# Reading an antibody Fv interface on a DUF5655 domain

Target, the DUF5655 domain-containing protein from unclassified Microbacterium: MDQEPTVEQYLDGKSPEVVALYDRFIELAEGCGPFIYSVNKSAITIKGTRRGFAGVVPGDDHLRGYLDLTRAIGADPRIQRSAPYESRLFVNYFRVTSLDEMDDTFAQWLAEAYEVGRGAHLAGPKQR

Starting binder, an antibody Fv, with H: marking its heavy chain and L: its light chain: VH: EVQLQQSGAELVKAGASVKLSCPASGLTVTITYMHWVKQRPEQGLEWIGRINPNSGVTKFDPKFQGKATITADTSSNTAYLQLSSLTSEDTAVYYCARGPTYLLKYWGQGTTLTVSS VL: DIQMTQSSSSFSVSLGDRVTITCKATEDLSKLLAWYQQKPGSAPRLLISGTSRLQTGVPSRFSGSGSGKDYTLSITSLQTEDVATYYCQQSLKYLATFGGGTKLEIK

Predicted complex (target, then binder):
């Protein structure tokens, strides 16, 4: 009975501008390496080989989401808040309203999150 | 590096059906959408449709509904385009492409389909 | 359906030229417009998304601009490898409508 939602259902009824924000986010994530979707009622989440590392929720006029990093992202208008998450991570909540906000800096944050998705935060330099 | 290695050229008689394949490698299980595009020289590029291989949801240009069927097999990371009731108008190069919702970022090399009478 | 028009089907060009290719849509695209390059015998290549966002590996001599219904692709200092056909594509709606293409030919 209760099926997990699809990406198509999350995007249904969203403006073309919001869909473009989602597409840009996925484009940046694909630039980091392979990942899979884990779409649930809370978010469109994406997972690396070890764990989830990010998620997005299309809104009416924005894209919101989160990035799991080993640090809190400092002051930046795109970051709404950061909080400790599990023993070694911070969840960093973001909100963007334009494609220009998903720039090289955002791409770097997503690359850091991708390494969490690979489990890099759990292993020493010799474990890979 | 994403690679889309399309099946080889096809010569098929009018009235028959054909199924073209697009196996992908590289970012295999992360493919968001697989698109199919037709190209006749004088008509340029025509988008046929797309599939999300994870959900199975398809979208088509209305002019290809009834002509084209798009499927995907996630276990082999392959998308397929089936064309039915072939006519000379179906003679073209057919590209598969991968990308997010509205963009075609990675392209296969194309499959030439020739429909003979 | 959104119709995309590239008014010139071909241009005769010389190496080093500045080339401008135009694309007009029947609806306001809100800058959701992409450009593709296709060389003879090859698949298209995405060059630009969102009117002006160059894809990775695209030389900086390529640029895009426009708004509303009217968009342009510019190439400064044309190189031999830029000789190709260029297509615009609206990325506003799922029906990925392409323009008819503009072919660059060396004089």
């Amino acid at each position: 009975m209760d099926q997990e939602p699809t990406v198509e259902q999350y995007l249904d009824g969203k403006s073309p501008e919001v869909v473009a924000l989602y597409d840009r986010f996925i484009e940046l994530a694909e630039g980091c390496g392979p990942f899979i979707y884990s779409v649930n009622k809370s978010a469109i989440t994406i997972k690396g080989t070890r764990r989830g590392f990010a998620g997005v929720v299309p809104g009416d006029d924005h894209l919101r989401g989160y990035l799991d990093l080993t640090r809190a992202i400092g002051a930046d208008p795109r970051i709404q808040r950061s909080a400790p998450y599990e023993s070694r991570l911070f969840v960093n909540y973001f909100r963007v309203t334009s494609l220009d906000e998903m720039d090289d800096t955002f791409a770097q944050w997503l690359a850091e999150a991708y390494e969490v998705g690979r489990g890099a935060h759990l292993a020493g330099p010799k474990q890979r | 590096e994403v690679q889309l290695q399309q099946s080889g050229a096809e010569l098929v008689k009018a009235g028959a059906s054909v199924k073209l394949s697009c196996p992908a490698s590289g970012l295999t299980v992360t493919i968001t959408y697989m698109h199919w595009v037709k190209q006749r020289p004088e008509q340029g590029l025509e988008w046929i449709g797309r599939i999300n291989p994870n959900s199975g949801v398809t979208k088509f240009d209305p002019k290809f509904q009834g002509k084209a069927t798009i499927t995907a097999d996630t276990s082999s990371n392959t998308a397929y385009l089936q064309l039915s009731s072939l006519t000379s108008e179906d003679t073209a190069v057919y590209y598969c492409a991968r990308g997010p919702t509205y963009l075609l970022k990675y392209w296969g090399q194309g499959t030439t389909l020739t429909v003979s009478s | 359906d959104i119709q995309m028009t590239q008014s010139s089907s071909s241009f005769s060009v010389s190496l080093g030229d500045r080339v401008t290719i135009t694309c007009k849509a029947t609806e306001d695209l809100s800058k959701l417009l992409a450009w593709y390059q296709q060389k003879p015998g090859s698949a298209p290549r995405l060059l630009i998304s969102g009117t002006s966002r160059l894809q990775t590996g695209v030389p900086s001599r390529f640029s895009g601009s426009g708004s509303g219904k009217d968009y342009t692709l510019s190439i400064t200092s044309l190189q031999t490898e830029d000789v190709a056909t260029y297509y615009c594509q609206q990325s506003l709606k799922y029906l990925a409508t392409f323009g008819g293409g503009t072919k660059l030919e060396i004089k």

Each effect reported here rests on how a structure prediction model scores the interface, so structures and outcomes alike are computed, not measured. Residues are numbered sequentially along each chain, target residues carry no prefix, and every mutant is built on the running best, which at first is the starting binder.

## The heavy-chain loops

Q: H:Asn54, in CDR-H2, lightly brushes target Tyr37. H:Pro100, in CDR-H3, rests against target Asp23. How would you characterise the impact of H:Asn54Asp with H:Pro100Ala on the bound state?

A: The bound state is predicted to be essentially unaltered, so the start remains the running best. H:Asp54 still grazes Tyr37 and H:Ala100 still rests against Asp23. The modelled salt bridge from H:Arg98 to target Glu30 disappears, yet the ranking hardly registers it. Alanine is small but still nonpolar, which may be enough to keep the contact at position 100.

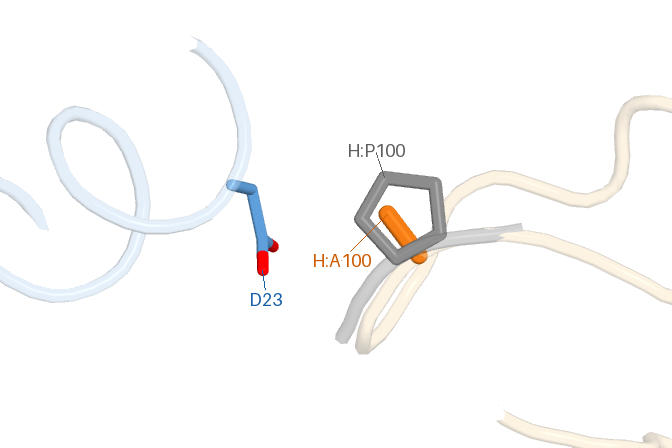
Close-up of H:Pro100Ala beside target Asp23, with the old side chain in gray, the new one in orange and the target in blue. In every panel, a dashed line is a polar contact in that particular model; the description keeps to bonds found in a majority of the models.

Q: In CDR-H1, H:Leu27 has no lasting contact with the target, while H:Val29 sits against target Ile36. I'm planning to introduce H:Leu27Tyr and H:Val29Lys. What happens to binding?

A: Binding is predicted to decrease, and the running best is still the start. The model gives no reliable placement for this mutant, so there are no new contacts to read. A likely factor is that lysine brings a charge to a spot where valine met greasy Ile36, but the two edits are not separated.

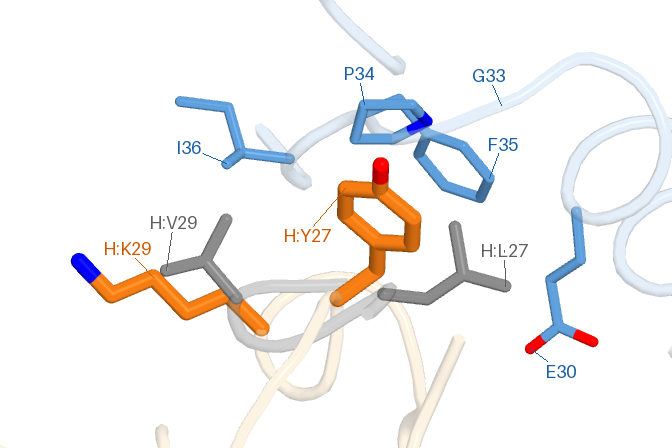
Close-up of H:Val29Lys and H:Leu27Tyr, with target Glu30, Gly33, Pro34, Phe35 and Ile36.

Q: H:Tyr102, in CDR-H3, lies against target Val19. L:Gln55, in CDR-L2, makes only a faint contact with target Glu27. Verdict on H:Tyr102Ile plus L:Gln55Asn?

A: Detrimental, by prediction, and the start is kept. Again the model offers no pose worth trusting. Isoleucine is as greasy as Val19, so lost hydrophobicity is not an obvious explanation, and the contacts cannot say which edit matters.

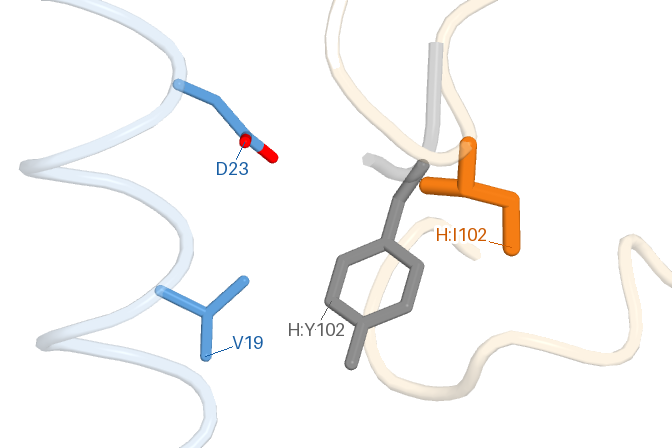
Close-up of H:Tyr102Ile, with target Val19 and Asp23.

## CDR-H1 and the light chain's second loop

Q: H:Ile31, in CDR-H1, has no steady partner. H:Asn52, in CDR-H2, hydrogen-bonds to target Glu8 and lies against it. L:Arg53, in CDR-L2, leans on target Arg24, a residue of the same charge. Would H:Ile31Asn, H:Asn52Ala and L:Arg53Phe together tighten or loosen the grip on the target?

A: Tighten it, the model predicts, and this mutant becomes the running best. The binder shifts on the target. H:Asn31 now meets Tyr37, H:Ala52 only skims Glu8, and L:Phe53 covers both Arg24 and Leu99. H:Asn54 gains Thr6 and L:Ser49 gains a hydrogen bond to Glu27. In exchange, H:Tyr33 loses its hydrogen bond to Glu8, H:Ser55 leaves Thr6 and H:Val57 leaves Glu8. Removing one of two neighbouring positive charges probably helps, though three edits share the result.

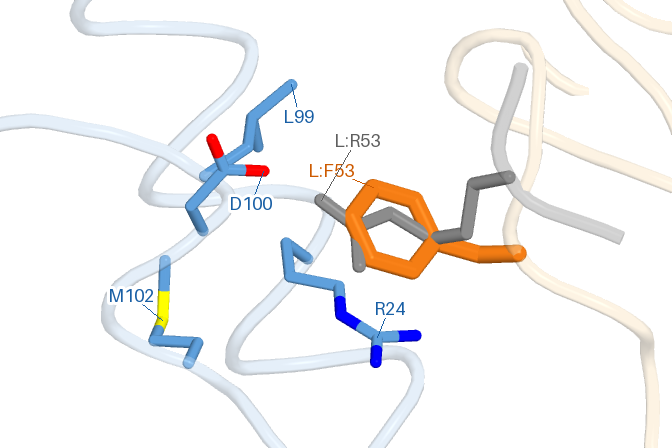
Close-up of L:Arg53Phe, with target Arg24, Leu99, Asp100 and Met102.

Q: In the new running best, H:Asn31 touches target Tyr37 and L:Phe53 covers target Arg24 and Leu99. Determine whether binding rises after H:Asn31Tyr and L:Phe53Tyr.

A: No, it is predicted to fall, and the running best is unchanged. The surprise is that the contacts look richer. H:Tyr31 reaches Val7, Tyr37 and Val39, while L:Tyr53 keeps Arg24 and Leu99 and adds hydrogen bonds to Asp100 and to the backbone of Leu99. The pose also moves. Nothing in these contacts explains the drop, a reminder that more contacts need not mean a better predicted interface.

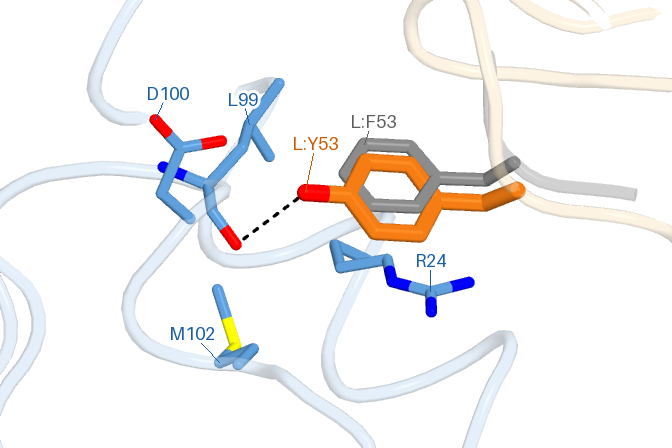
Close-up of L:Phe53Tyr, with target Arg24, Leu99, Asp100 and Met102.

## The third loops of both chains

Q: H:Pro53, in CDR-H2, has no steady contact. H:Leu103, in CDR-H3, just reaches target Glu27, and L:Leu92, in CDR-L3, rests on target Pro16. How would you characterise the impact of H:Pro53Ala, H:Leu103Tyr and L:Leu92Lys on the bound state?

A: The bound state is predicted to stay about as it was, and the running best holds its place. H:Tyr103 lies against Asp23 and hydrogen-bonds to Glu27, L:Lys92 stays on Pro16, and L:Gln55 gains a hydrogen bond to Glu27. H:Ala53 remains idle. Tyrosine offers both a ring and a polar group here, but the added contacts bring no clear gain.

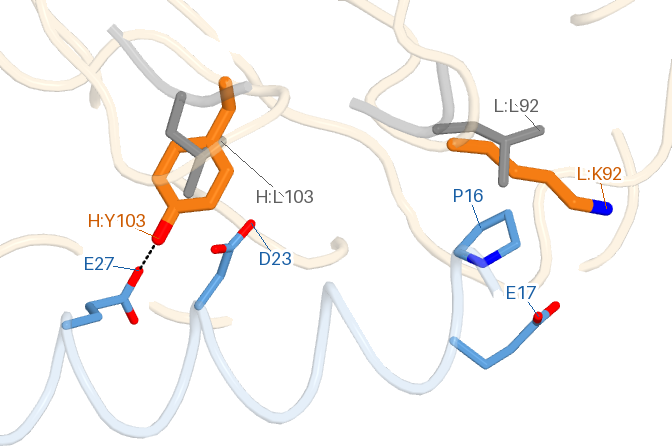
Close-up of H:Leu103Tyr and L:Leu92Lys, with target Pro16, Glu17, Asp23 and Glu27.

Q: H:Pro100 now sits against target Ile26, and L:Ser91, in CDR-L3, has no steady contact. I'm planning to introduce H:Pro100Ala and L:Ser91Tyr. What happens to binding?

A: Binding is expected to stay put, more or less, and the running best carries on. H:Ala100 still meets Ile26, and L:Tyr91 only grazes Ala20 and Asp23. H:Thr101 gains packing and a backbone hydrogen bond at Asp23, and L:Gln55 gains a hydrogen bond to Glu27, while L:Ser30 loses its hydrogen bond to Glu17. These gains and losses may roughly cancel.

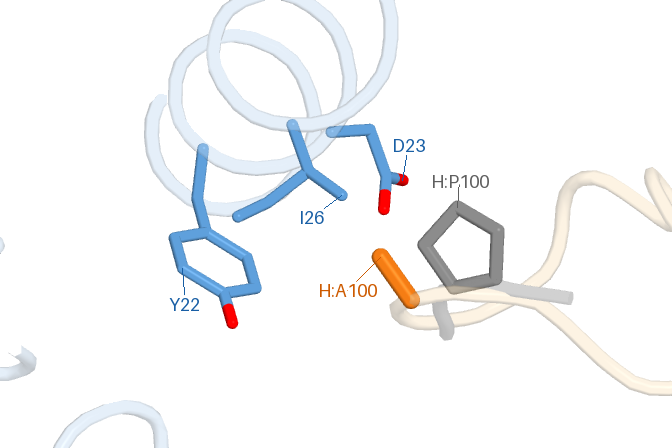
Close-up of H:Pro100Ala, with target Tyr22, Asp23 and Ile26.

Q: H:Tyr33, in CDR-H1, skims target Glu8. H:Thr101, in CDR-H3, lies against Val19 and hydrogen-bonds to Asp23. L:Ser49, a framework residue, hydrogen-bonds to Glu27. Verdict on H:Tyr33Trp, H:Thr101Gly and L:Ser49Asp?

A: Strongly detrimental, the model predicts, and the running best stands. No dependable pose emerges, so the new contacts are unknown. One plausible problem is charge, since L:Asp49 would bring a negative group towards negative Glu27, but the three edits cannot be told apart.

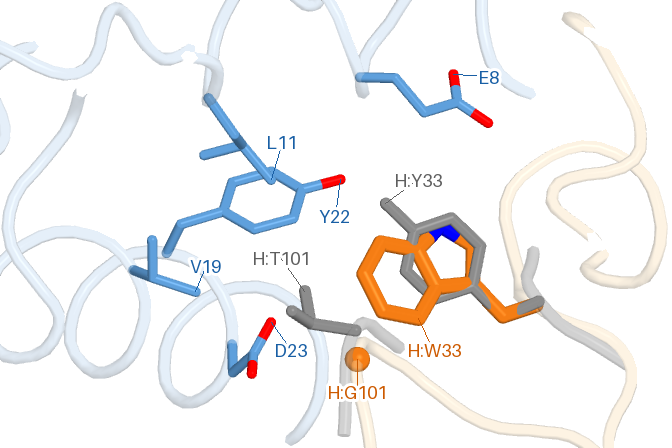
Close-up of H:Thr101Gly and H:Tyr33Trp, laid onto the earlier design's pose, with target Glu8, Leu11, Val19, Tyr22 and Asp23.

Q: H:Leu103 still only just reaches target Glu27, and L:Leu92 rests on Pro16. Would H:Leu103Trp with L:Leu92Lys tighten or loosen the grip on the target?

A: Tighten it, and by a large predicted margin, so this mutant becomes the running best. H:Trp103 spreads over Asp23, Arg24, Glu27 and Leu99. L:Lys92 forms a salt bridge with Glu17 and lies along it. H:Thr101 adds contacts with Tyr22 and Asp23, including a backbone hydrogen bond to Asp23. The broad aromatic surface of tryptophan probably matters, as L:Leu92Lys also appears in the earlier mutant with H:Tyr103, which stayed level. That comparison is suggestive only, because H:Pro53Ala was present there too.

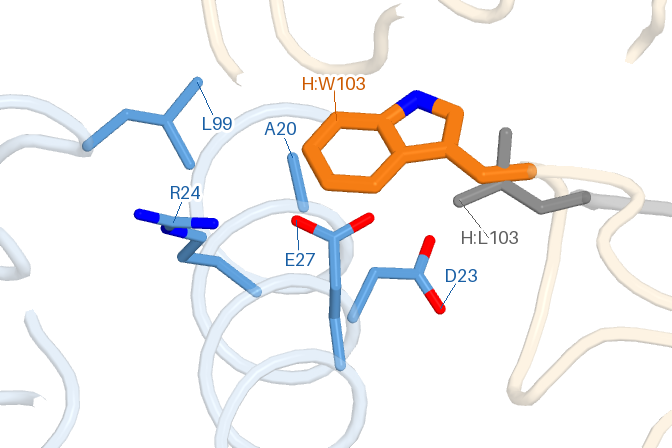
Close-up of H:Leu103Trp, with target Ala20, Asp23, Arg24, Glu27 and Leu99.

## Around H:Trp103

Q: With H:Trp103 and L:Lys92 in place, H:Pro100 touches both Asp23 and Ile26 on the target, and L:Ser91 grazes Pro16. Determine whether binding rises after H:Pro100Ala and L:Ser91Tyr, a pair already met in an earlier background.

A: No, it is predicted to fall a long way, and the running best is retained. H:Ala100 keeps Asp23 but loses Ile26, and L:Tyr91 has no steady contact. H:Thr101 leaves Tyr22, H:Trp103 leaves Arg24, and the backbone hydrogen bond from H:Tyr102 to Asp23 is gone. The smaller alanine may support this more closely packed loop less well than proline. The same pair was roughly neutral before, so its effect depends on the background.

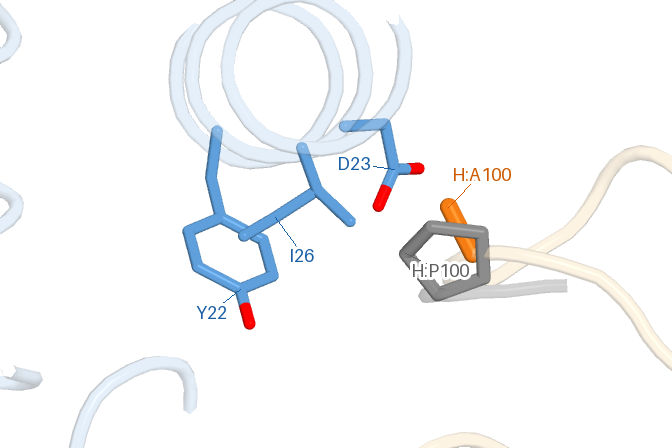
Close-up of H:Pro100Ala, with target Tyr22, Asp23 and Ile26.

Q: H:Thr32, in CDR-H1, lightly touches target Tyr37; H:Pro100 and L:Ser91 are as just described. How would you characterise the impact of H:Thr32Arg, H:Pro100Ala and L:Ser91Tyr on the bound state?

A: The bound state is predicted to be heavily destabilised, and the running best does not change. H:Arg32 does form a salt bridge with Glu30, and H:Tyr102 now lies on Val19. But H:Ala100 again loses Ile26, L:Tyr91 merely grazes Ala20, H:Asn54 leaves Thr6, L:Lys92 no longer lies along Glu17, and H:Tyr102 loses its backbone hydrogen bond to Asp23. The new charge pairing evidently does not make up for the rest in the model.

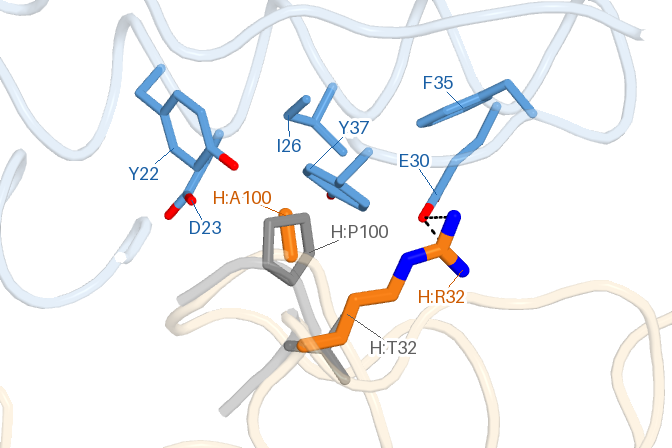
Close-up of H:Pro100Ala and H:Thr32Arg, with target Tyr22, Asp23, Ile26, Glu30, Phe35 and Tyr37.

Q: H:Thr32 lightly touches target Tyr37, H:Tyr102 gives a backbone hydrogen bond to Asp23, and H:Tyr106, late in CDR-H3, hydrogen-bonds to Glu30 and lies against it. I'm planning to introduce H:Thr32Asn, H:Tyr102Met and H:Tyr106His. What happens to binding?

A: Binding is predicted to decrease, leaving the running best as it was. H:Met102 gains Pro16, Val19 and Ala20 and keeps the backbone bond to Asp23. H:Asn32 has no steady contact, and H:His106 only skims Glu30. H:Ala52 leaves Glu8, H:Thr101 leaves Tyr22 and H:Trp103 leaves Arg24. The weakened contact at Glu30 may contribute, though no edit is isolated.

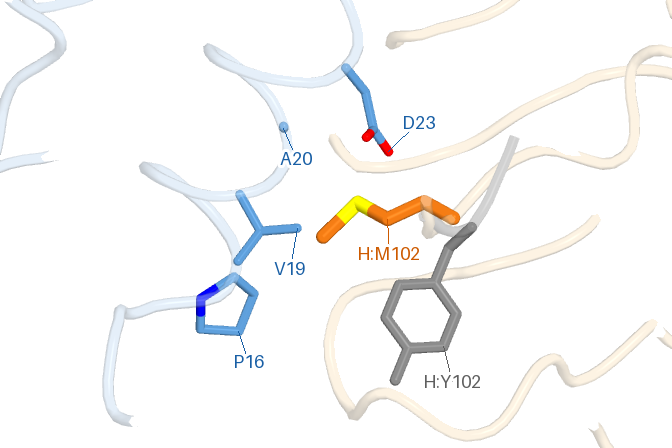
Close-up of H:Tyr102Met, with target Pro16, Val19, Ala20 and Asp23.

Q: H:Tyr102 gives its backbone hydrogen bond to target Asp23. L:Tyr94, in CDR-L3, hydrogen-bonds to the backbone of Lys14 and covers Ser15 and Pro16. Verdict on H:Tyr102Asn plus L:Tyr94Lys?

A: Severely detrimental, by prediction, and the running best stays. H:Asn102 keeps the backbone bond, but L:Lys94 has no steady contact at all. Lysine gives up the aromatic ring and places a positive charge near Lys14, a likely part of the cause.

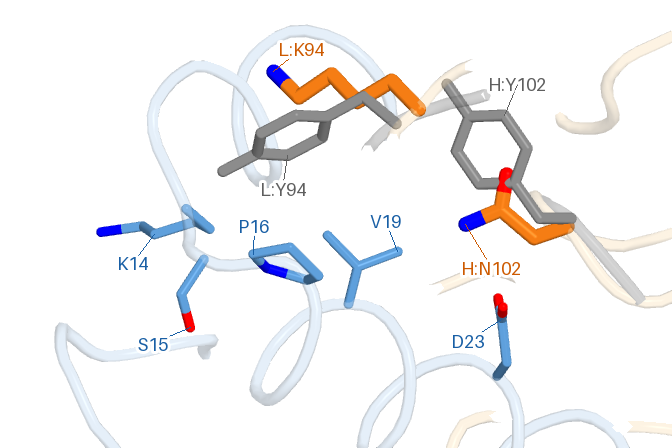
Close-up of L:Tyr94Lys and H:Tyr102Asn, with target Lys14, Ser15, Pro16, Val19 and Asp23.

Q: H:Thr32 brushes target Tyr37, H:Trp103 spans Asp23, Arg24, Glu27 and Leu99, and L:Leu95, in CDR-L3, has no steady contact. Would H:Thr32Arg, H:Trp103Tyr and L:Leu95Pro tighten or loosen the grip on the target?

A: Loosen it, and greatly, according to the model. The pose shifts. H:Arg32 forms a salt bridge with Asp23, H:Tyr103 keeps only a hydrogen bond to Glu27, and L:Pro95 stays without a steady contact. H:Asn31 loses Val7 and Tyr37, and H:Asn54 loses Thr6. The smaller ring of tyrosine probably covers less of the target than tryptophan, but the other edits may share the blame.

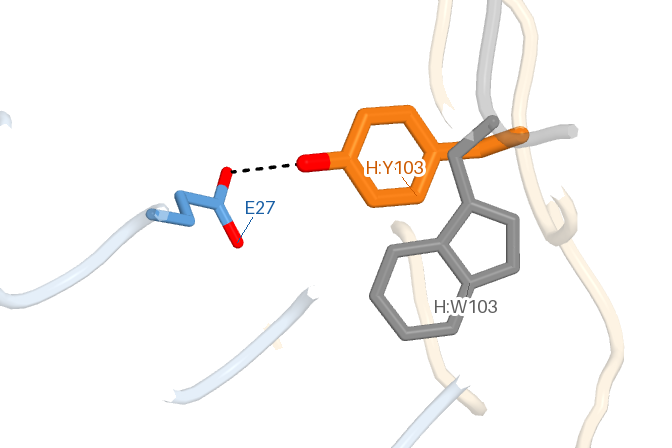
Close-up of H:Trp103Tyr, the old binder laid onto the new pose, with target Glu27.

## The whole interface

The overall best is the mutant that introduced H:Trp103 and L:Lys92 on top of H:Asn31, H:Ala52 and L:Phe53. It is predicted to be far better than the start.

Final binder: VH: EVQLQQSGAELVKAGASVKLSCPASGLTVTNTYMHWVKQRPEQGLEWIGRIAPNSGVTKFDPKFQGKATITADTSSNTAYLQLSSLTSEDTAVYYCARGPTYWLKYWGQGTTLTVSS VL: DIQMTQSSSSFSVSLGDRVTITCKATEDLSKLLAWYQQKPGSAPRLLISGTSFLQTGVPSRFSGSGSGKDYTLSITSLQTEDVATYYCQQSKKYLATFGGGTKLEIK

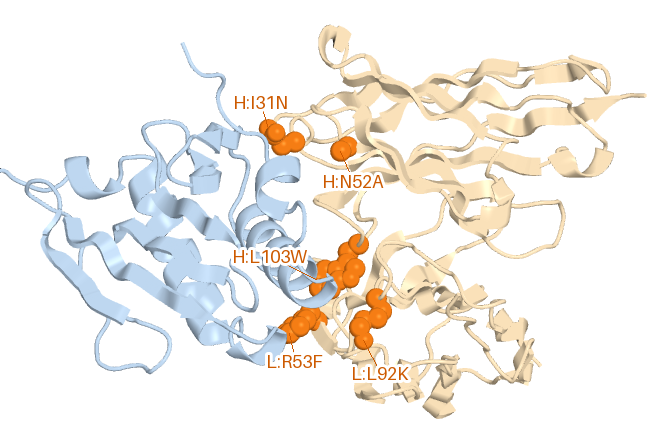
The whole final complex, target in pale blue and binder in pale orange, with side chains that differ from the start as orange spheres.

Q: What does this target want from a binder?

A: The predictions favor a broad aromatic side chain at H:103, where tryptophan bridges Asp23, Arg24, Glu27 and Leu99; tyrosine there is level in one mutant and part of a large drop in another. They favor an uncharged aromatic at L:53, over Arg24 and Leu99, rather than arginine. Phenylalanine is the version carried forward, and tyrosine is tested only alongside H:Asn31Tyr. Lysine at L:92 suits acidic Glu17, though its own share of the gain is unproven.

Keeping tyrosine at H:102, H:106 and L:94 looks prudent. Every mutant that replaces one of them falls, always with other edits present. Threonine at H:101 and serine at L:49 serve Asp23 and Glu27, and an acid at L:49 looks risky. Proline at H:100 is best kept once H:Trp103 is in place, even though alanine passes in earlier backgrounds.

Avoid adding positive charge near Arg24 or Lys14, and be wary of lysine at H:29, facing Ile36. Do not count on a new salt bridge alone: H:Arg32 makes one in two mutants, and both fall far in the predictions.